The target, a cupin domain-containing protein from Oscillatoriaceae: MINESRINEIKNTWVKKGFKCEVSITPPGEYWSSDGHETDEVIIPLEGELELSLRGKTFRSTIGEEIVIPAGEPHTFKSVGKVASRVYWLYGYEHE

The starting minibinder, 87 residues long: QIARVLEEAPRNPEEARAKLVELIKEMADNGITEVELPRGVSMEALSLFREAFYELAANPENRARFSKGYRIVQDEGGRLRVRIPPQ

Backbone model:
């Protein structure tokens, strides 16, 4: 209950800035990597365990944590748990 | 189409991966940034898609087009889509 309110507050802050929000899934044992994007991105973990590599540091995510990936920053996400990782994925309002 | 290759992937994983490499590149060449996945797509099929995508991203000729990665997004009905961020 309290975590949901906090998660929604964070999500709404970024949506008000024009960010889109989708639920993103990473299958167990899989990873994704990116050289970085032209806009900031935000991840809010909802379920499962993620190991993130960002700015030369590797750490495990906490459910409800606001994780900001600065524009241009290389990063990797790895689903390290037994269930798929689910996150709110907030990304720039421009596409195409 | 990518959906058909993903449905058949468990039968011929190596062939499926090779086809995905070509299809993902063709998709990007045509400016398509989103693909709906078949219902019940297997984890093996998703793994092959990922491998094919990052094979393209590792090639210097393609790196700028694929270096942003991609995401698997889920709608309210549980249907999955691949979304490739624009460059």
């Amino acid at each position: 209950m309290i975590n949901e309110s906090r998660i929604n507050e964070i999500k709404n802050t970024w949506v008000k800035k024009g960010f889109k929000c989708e639920v993103s899934i990473t299958p167990p044992g899989e990873y994704w990597s990116s050289d970085g994007h032209e806009t900031d991105e935000v991840i809010i973990p909802l379920e499962g365990e993620l190991e993130l590599s960002l700015r030369g540091k590797t750490f495990r995510s906490t459910i409800g944590e606001e994780i900001v990936i600065p524009a241009g920053e290389p990063h990797t996400f790895k689903s390290v748990g037994k269930v798929a990782s689910r996150v709110y994925w907030l990304y720039g309002y421009e596409h195409e | 189409q990518i959906a058909r290759v993903l449905e058949e992937a468990p039968r011929n994983p190596e062939e499926a991966r090779a086809k995905l490499v070509e299809l993902i590149k063709e998709m990007a060449d045509n400016g398509i940034t989103e693909v709906e996945l078949p219902r019940g797509v297997s984890m093996e099929a998703l793994s092959l898609f990922r491998e094919a995508f990052y094979e393209l991203a590792a090639n210097p000729e393609n790196r700028a087009r694929f270096s942003k990665g991609y995401r698997i997004v889920q709608d309210e009905g549980g249907r999955l889509r691949v979304r490739i961020p624009p460059q």

The site lay mostly on the target's strands. The binder's second strand paired with target V23 and I25 through backbone hydrogen bonds, its third helix rested against target P27 and E30 to S33, and its third strand reached target E22. All structures and binding changes described here were computed, not measured. Every swap was made in the binder, and each mutant was compared with the baseline, the best design up to that point.

The first mutant, R50Y with I72K, was predicted to be far worse than the baseline. Helix residue R50 had lain against target E30 and Y31, while strand residue I72 had paired with target I25 and touched W32. The model could not place the mutant reliably. Putting a charge on a hydrophobic contact was a plausible cause, though the swaps were not tested separately.

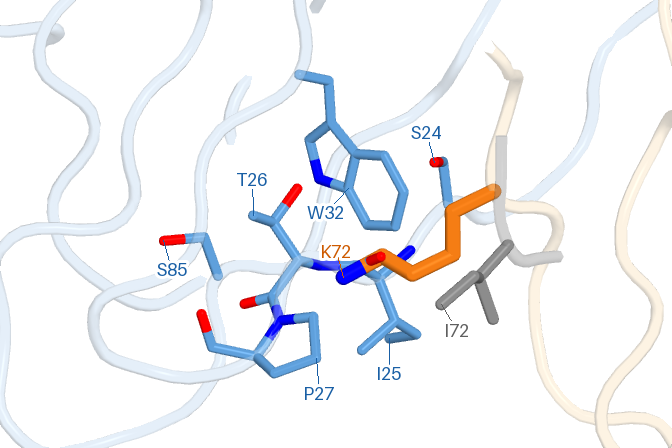
I72K on the earlier design's pose near target S24, I25, P27 and W32, with the old side chain gray, the new one orange and target residues blue. Here and below, any dashes link polar atoms that lie close in one sampled model; a bond that most other predictions lack is treated as absent in the text.

Together, R50S, Y54H and K68G seemed to matter little for predicted binding. On the helix, S50 and H54 both hydrogen bonded to target E30, replacing contacts that had extended to Y31, W32 and S33. In the loop, G68 bonded to the backbone of target S33 but gave up the lysine's contacts with S34, G36 and H37. Gains and losses may have cancelled.

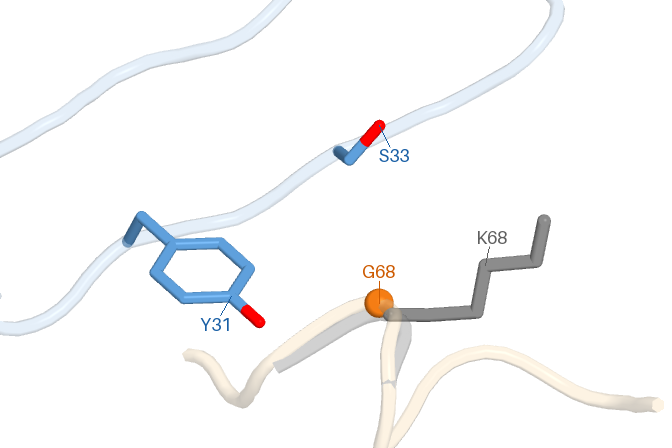
K68G near target Y31 and S33, with the old binder laid onto the new pose.

The binder bearing M43N and I84L was predicted to outperform the baseline, and replaced it. M43, in the third helix, had rested on target P27, whereas the smaller, polar asparagine only grazed that region. In the third strand, L84 gained a backbone hydrogen bond to target H95. Binder R50 and S67 also picked up bonds to target Y31 and D35, so neither swap could take sole credit.

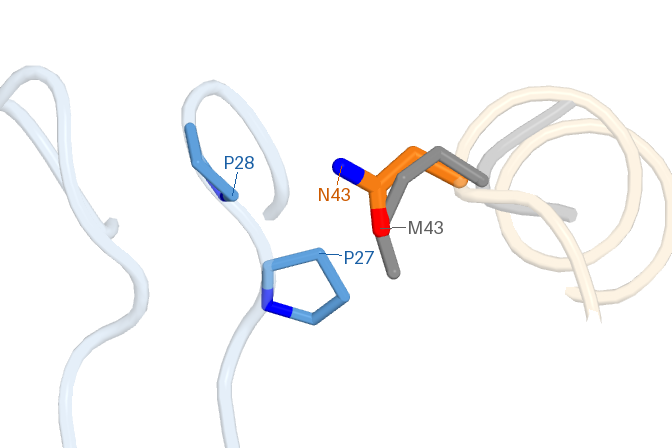
M43N beside target P27 and P28.

From what the model said, R17K, R50S and Y54H likely enhanced binding greatly, and this mutant became the baseline. Position 17, in the second helix, made no lasting contact. S50 and H54 each hydrogen bonded to target E30, as short polar side chains can with a carboxylate. The binder shifted, settling S50 against target P27 and N43 against P28, K82 and V83, while binder S67 released target D35.

The same pair at 50 and 54 had earlier brought no predicted gain. It may have needed N43 nearby, or K68G may have masked its benefit.

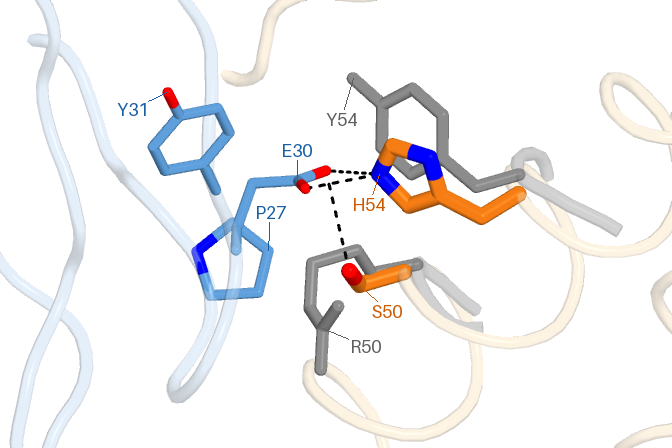
R50S and Y54H among target P27, E30 and Y31, with the old binder laid onto the new pose.

Against that baseline, P10I with R71E came out as roughly equivalent in the prediction. Position 10, in the first helix, lay off the interface. On the pairing strand, glutamate leaned on target W89 as arginine had, suggesting that this contact relied on the side chain's carbon stem more than its charge.

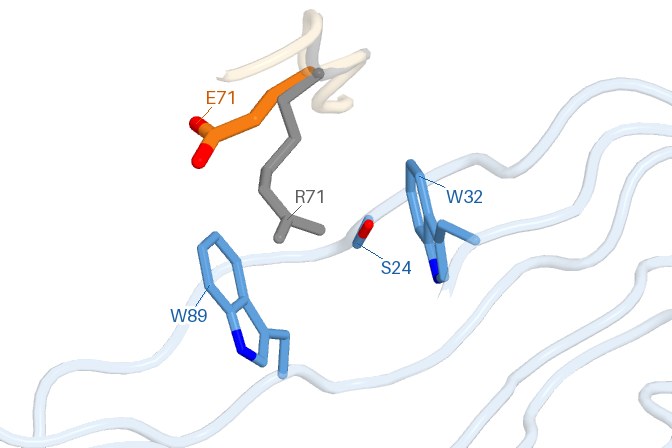
R71E with target S24, W32 and W89.

G40D with S50L seemed to hurt predicted binding badly. Loop position 40 made no steady contact in either form. L50 touched target P27, E30 and W32 but could not supply serine's hydrogen bond to E30. The binder moved, pulling N43 off target P28, K82 and V83 and bringing its own E51 near the like-charged target E30. Leucine's bulk probably unseated the helix.

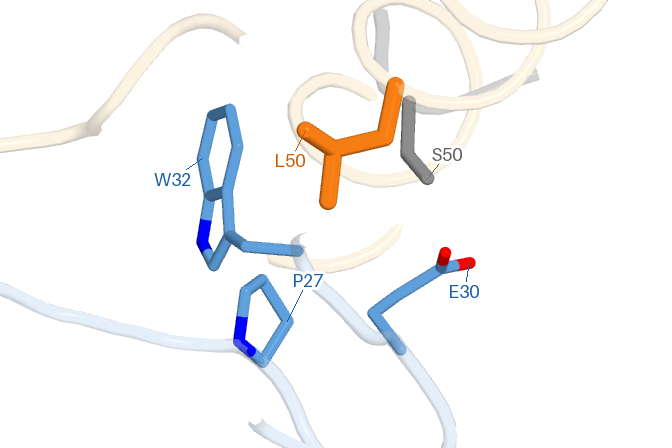
S50L against target P27, E30 and W32, with the old binder laid onto the new pose.

The binder bearing N43M and S50K was predicted to underperform the baseline by a wide margin. N43 had nestled against the target's loops and bonded to the backbone of A84, but methionine merely brushed target E30. K50 hardly reached that glutamate despite its opposite charge, and binder H54 and Y70 lost contact with it as the pose changed. Long side chains apparently fitted this helix face poorly.

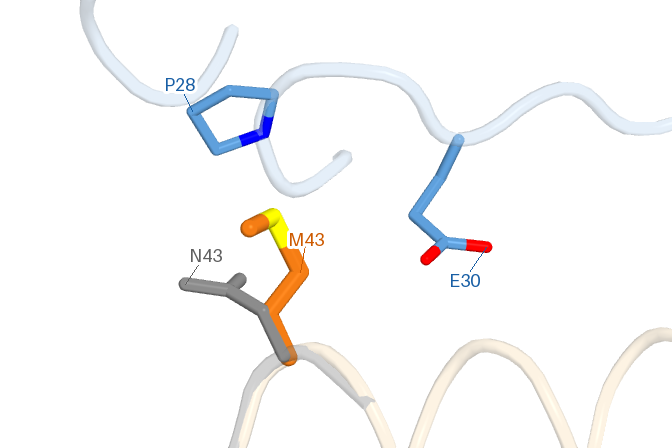
N43M near target P28 and E30, with the old binder laid onto the new pose.

By the model's account, A3G with P85Y likely enhanced binding, and both swaps were carried forward. Neither position, one in the first helix and one in the closing loop, held a steady target contact before or after. A salt bridge did appear between binder R71 and target E41, but the contacts did not show how either swap brought it about.

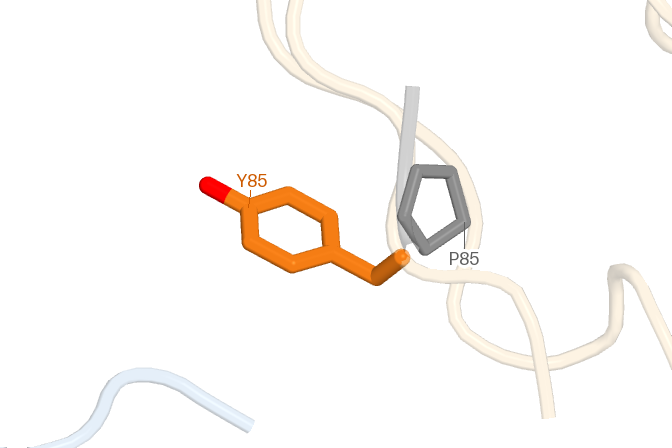
P85Y, with no target residue close enough to be drawn.

Set beside the new baseline, Y70Q with L80Y was computed to be far worse. Strand residue Y70 had covered target P27 and E30 while hydrogen bonding to the latter, and glutamine kept only the bond. Y80, on the neighboring strand, touched target I25 as leucine had, but binder R71 lost its bridge to target E41. The missing ring at 70 may have mattered, as may the added bulk at 80.

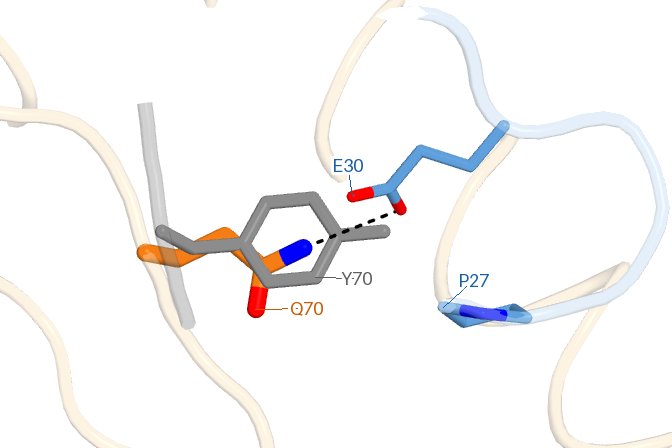
Y70Q beside target P27 and E30.

E7K with S67R seemed not to matter for predicted binding. Position 7 sat in the first helix, and loop position 67 no longer engaged the target. Neither new positive charge found a steady partner, and the baseline stayed.

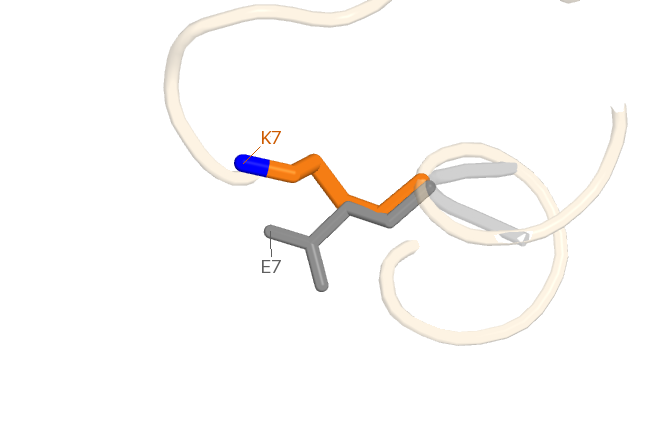
E7K, with no target residue within drawing range.

The binder bearing I2P and S47V was predicted to perform like the baseline. Position 2 was off the interface. In the third helix, valine kept serine's contact with target P28 but lost the hydrogen bond to its backbone, so that bond looked dispensable when a small side chain filled the space.

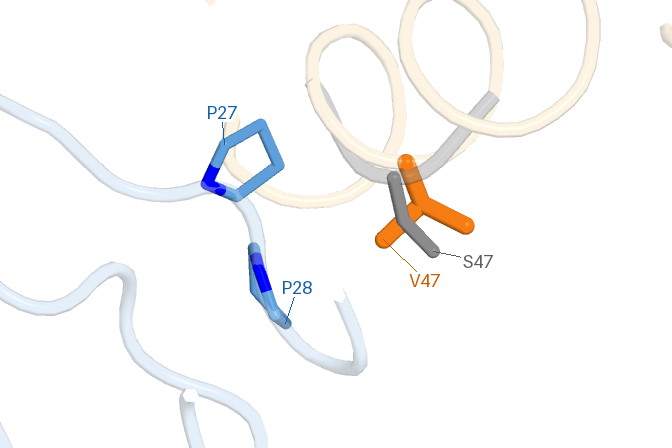
S47V next to target P27 and P28.

According to the model, E26L, G40D and A64E likely had little effect on binding. These positions, in the second helix, a loop and the fourth helix, made no steady target contacts. The tolerance of G40D here pointed to S50L as the probable cause of the earlier drop.

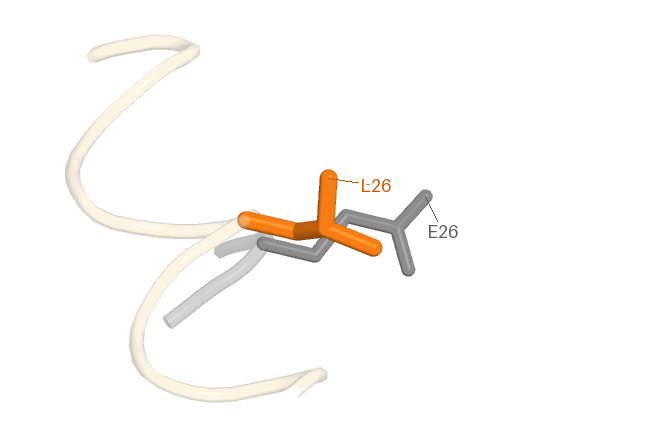
E26L, shown without target residues because none lay close enough.

Relative to the baseline, I72V with R83L was predicted to be far worse. V72 preserved the backbone pairing with target I25, but its shorter side chain left I25 and P27 for W32. In the third strand, L83 exchanged a salt bridge to target E22 for contact with W89. The binder slid, and N43 lost target P28, V83 and A84. Either swap could have loosened the pose.

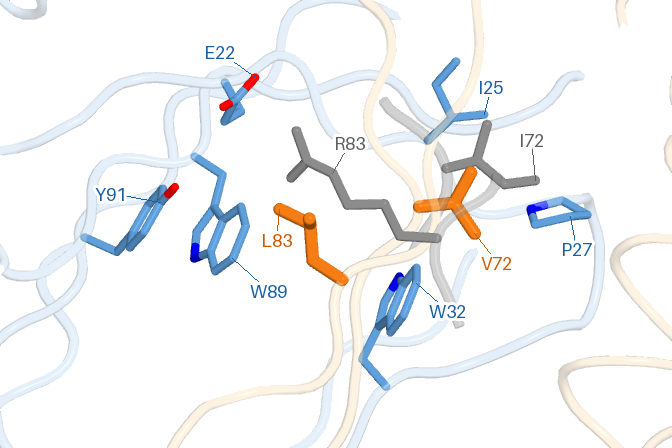
I72V and R83L among target E22, I25, P27, W32, W89 and Y91.

H54A, R71Y and R83I together seemed to hurt predicted binding severely. The original side chains had each held a target glutamate: H54 by a hydrogen bond to E30, and R71 and R83 by salt bridges to E41 and E22. No trustworthy pose emerged, plausibly because all of these polar anchors went at once.

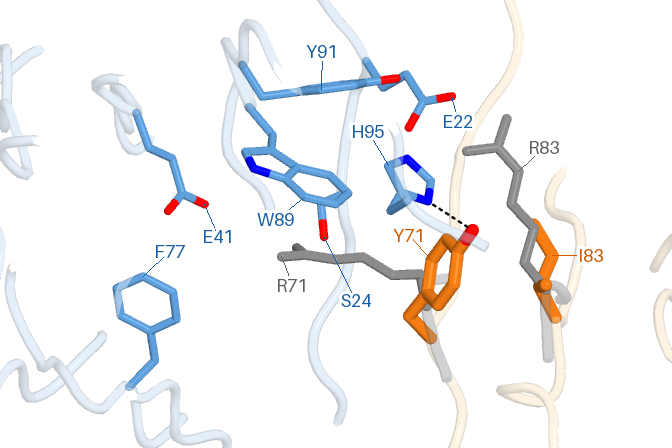
R71Y and R83I with target E22, S24, E41, F77, W89 and Y91.

The binder bearing N43K, S50T and R83M was predicted to fall far below the baseline. K43 kept none of asparagine's loop contacts. T50 retained serine's contacts, including the bond to target E30, though binder S47 came off target P28. M83 turned to target W89, and binder R81 took over the bridge to E22. That substitute was evidently not enough, perhaps because the helix had lost its hold on the loops.

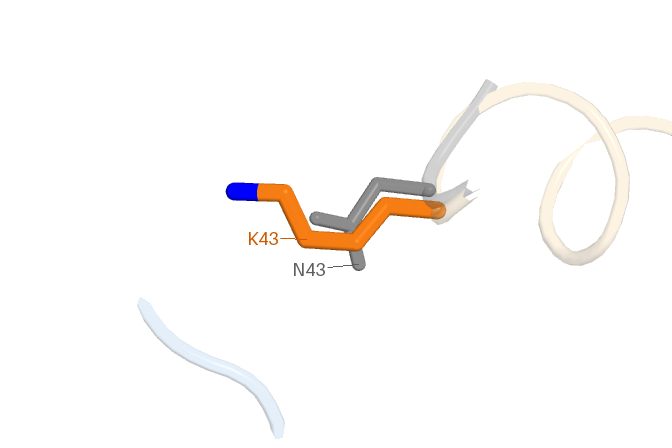
N43K, with the old binder laid onto the new pose and no target residue near enough to draw.

From the model's output, L46R, R71K and I72T likely diminished binding sharply. Helix residue L46 and strand residue I72 had both rested on target P27, and R71 had bridged to target E41. The mutant could not be placed with confidence. Since lysine kept the charge at 71, the polar replacements around the proline were the likelier cause.

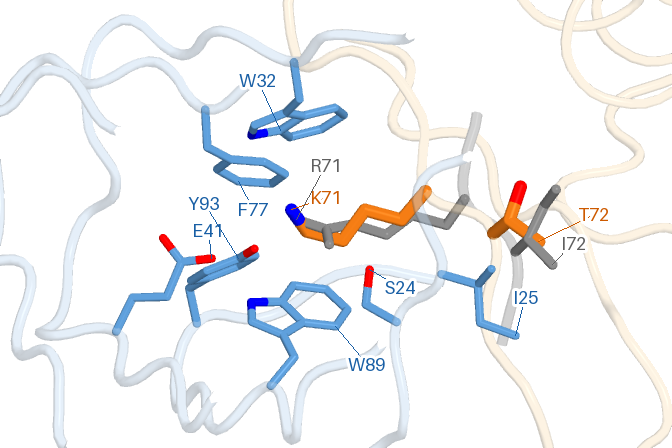
R71K and I72T near target S24, I25, W32, E41, F77 and W89.

Compared with the baseline, G69R with Q74E was computed to be about equivalent. In the loop, R69 reached target W32 and formed a salt bridge with E96. On the strand, E74 kept glutamine's contacts with target V23 and I25 and added a bridge to R86. Such pairs may gain little when they compete with water, and neither swap was kept.

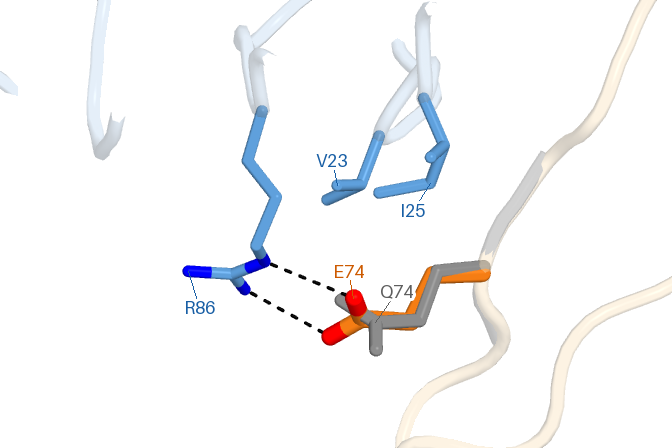
Q74E beside target V23, I25 and R86.

N43F, L46Y and I72W seemed to do great harm to predicted binding. The original residues had fitted against target I25, P27, P28 and V83, and with aromatic rings in their places the model found no dependable pose. The rings probably overfilled this space, and phenylalanine could not reproduce asparagine's side-chain hydrogen bonding.

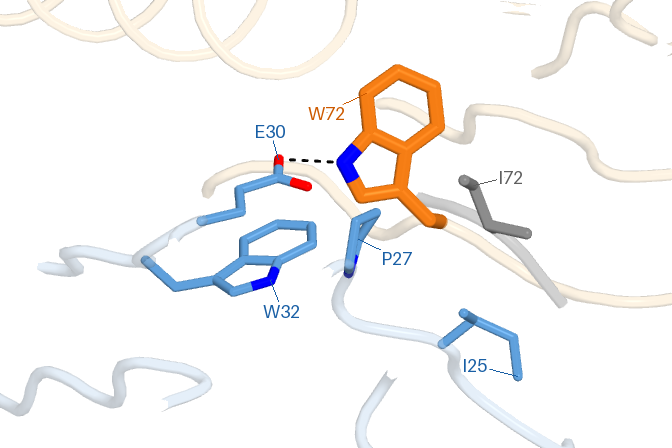
I72W among target I25, P27, E30 and W32.

The best design carried A3G, R17K, M43N, R50S, Y54H, I84L and P85Y. It was predicted to bind far better than the start, with a confidently modelled interface.

Its sequence: QIGRVLEEAPRNPEEAKAKLVELIKEMADNGITEVELPRGVSNEALSLFSEAFHELAANPENRARFSKGYRIVQDEGGRLRVRLYPQ

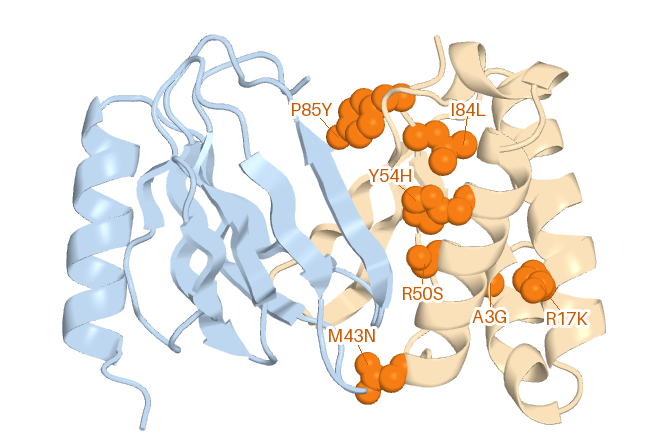
The whole final complex, with the target pale blue, the binder pale orange and side chains that differ from the start as orange spheres.

The predictions favored a binder that paired its strand with target V23 and I25, through positions 74 and 72, and laid a helix closely over target P27 and P28. Medium-sized hydrophobic side chains suited I25 and P27, supplied by binder L46, I72 and L80. Asparagine at 43 fitted against target P28, V83 and A84, and either serine or valine served at 47. Target E30 was best met by hydrogen bond donors, a small S50 together with H54 and the aromatic Y70. Binder R83 paired with target E22, and R71 lay on target W89 and reached E41, although glutamate had been tolerated at 71 before that bridge formed.

Because swaps came in groups, these preferences remained inferences. The predictions argued against long or bulky replacements at 43 and 50, against exchanging L46 or I72 for polar or aromatic residues, and against hydrophobic substitutes for R83. Extra salt bridges from 69 and 74 brought no predicted gain, and most swaps away from the interface made little difference.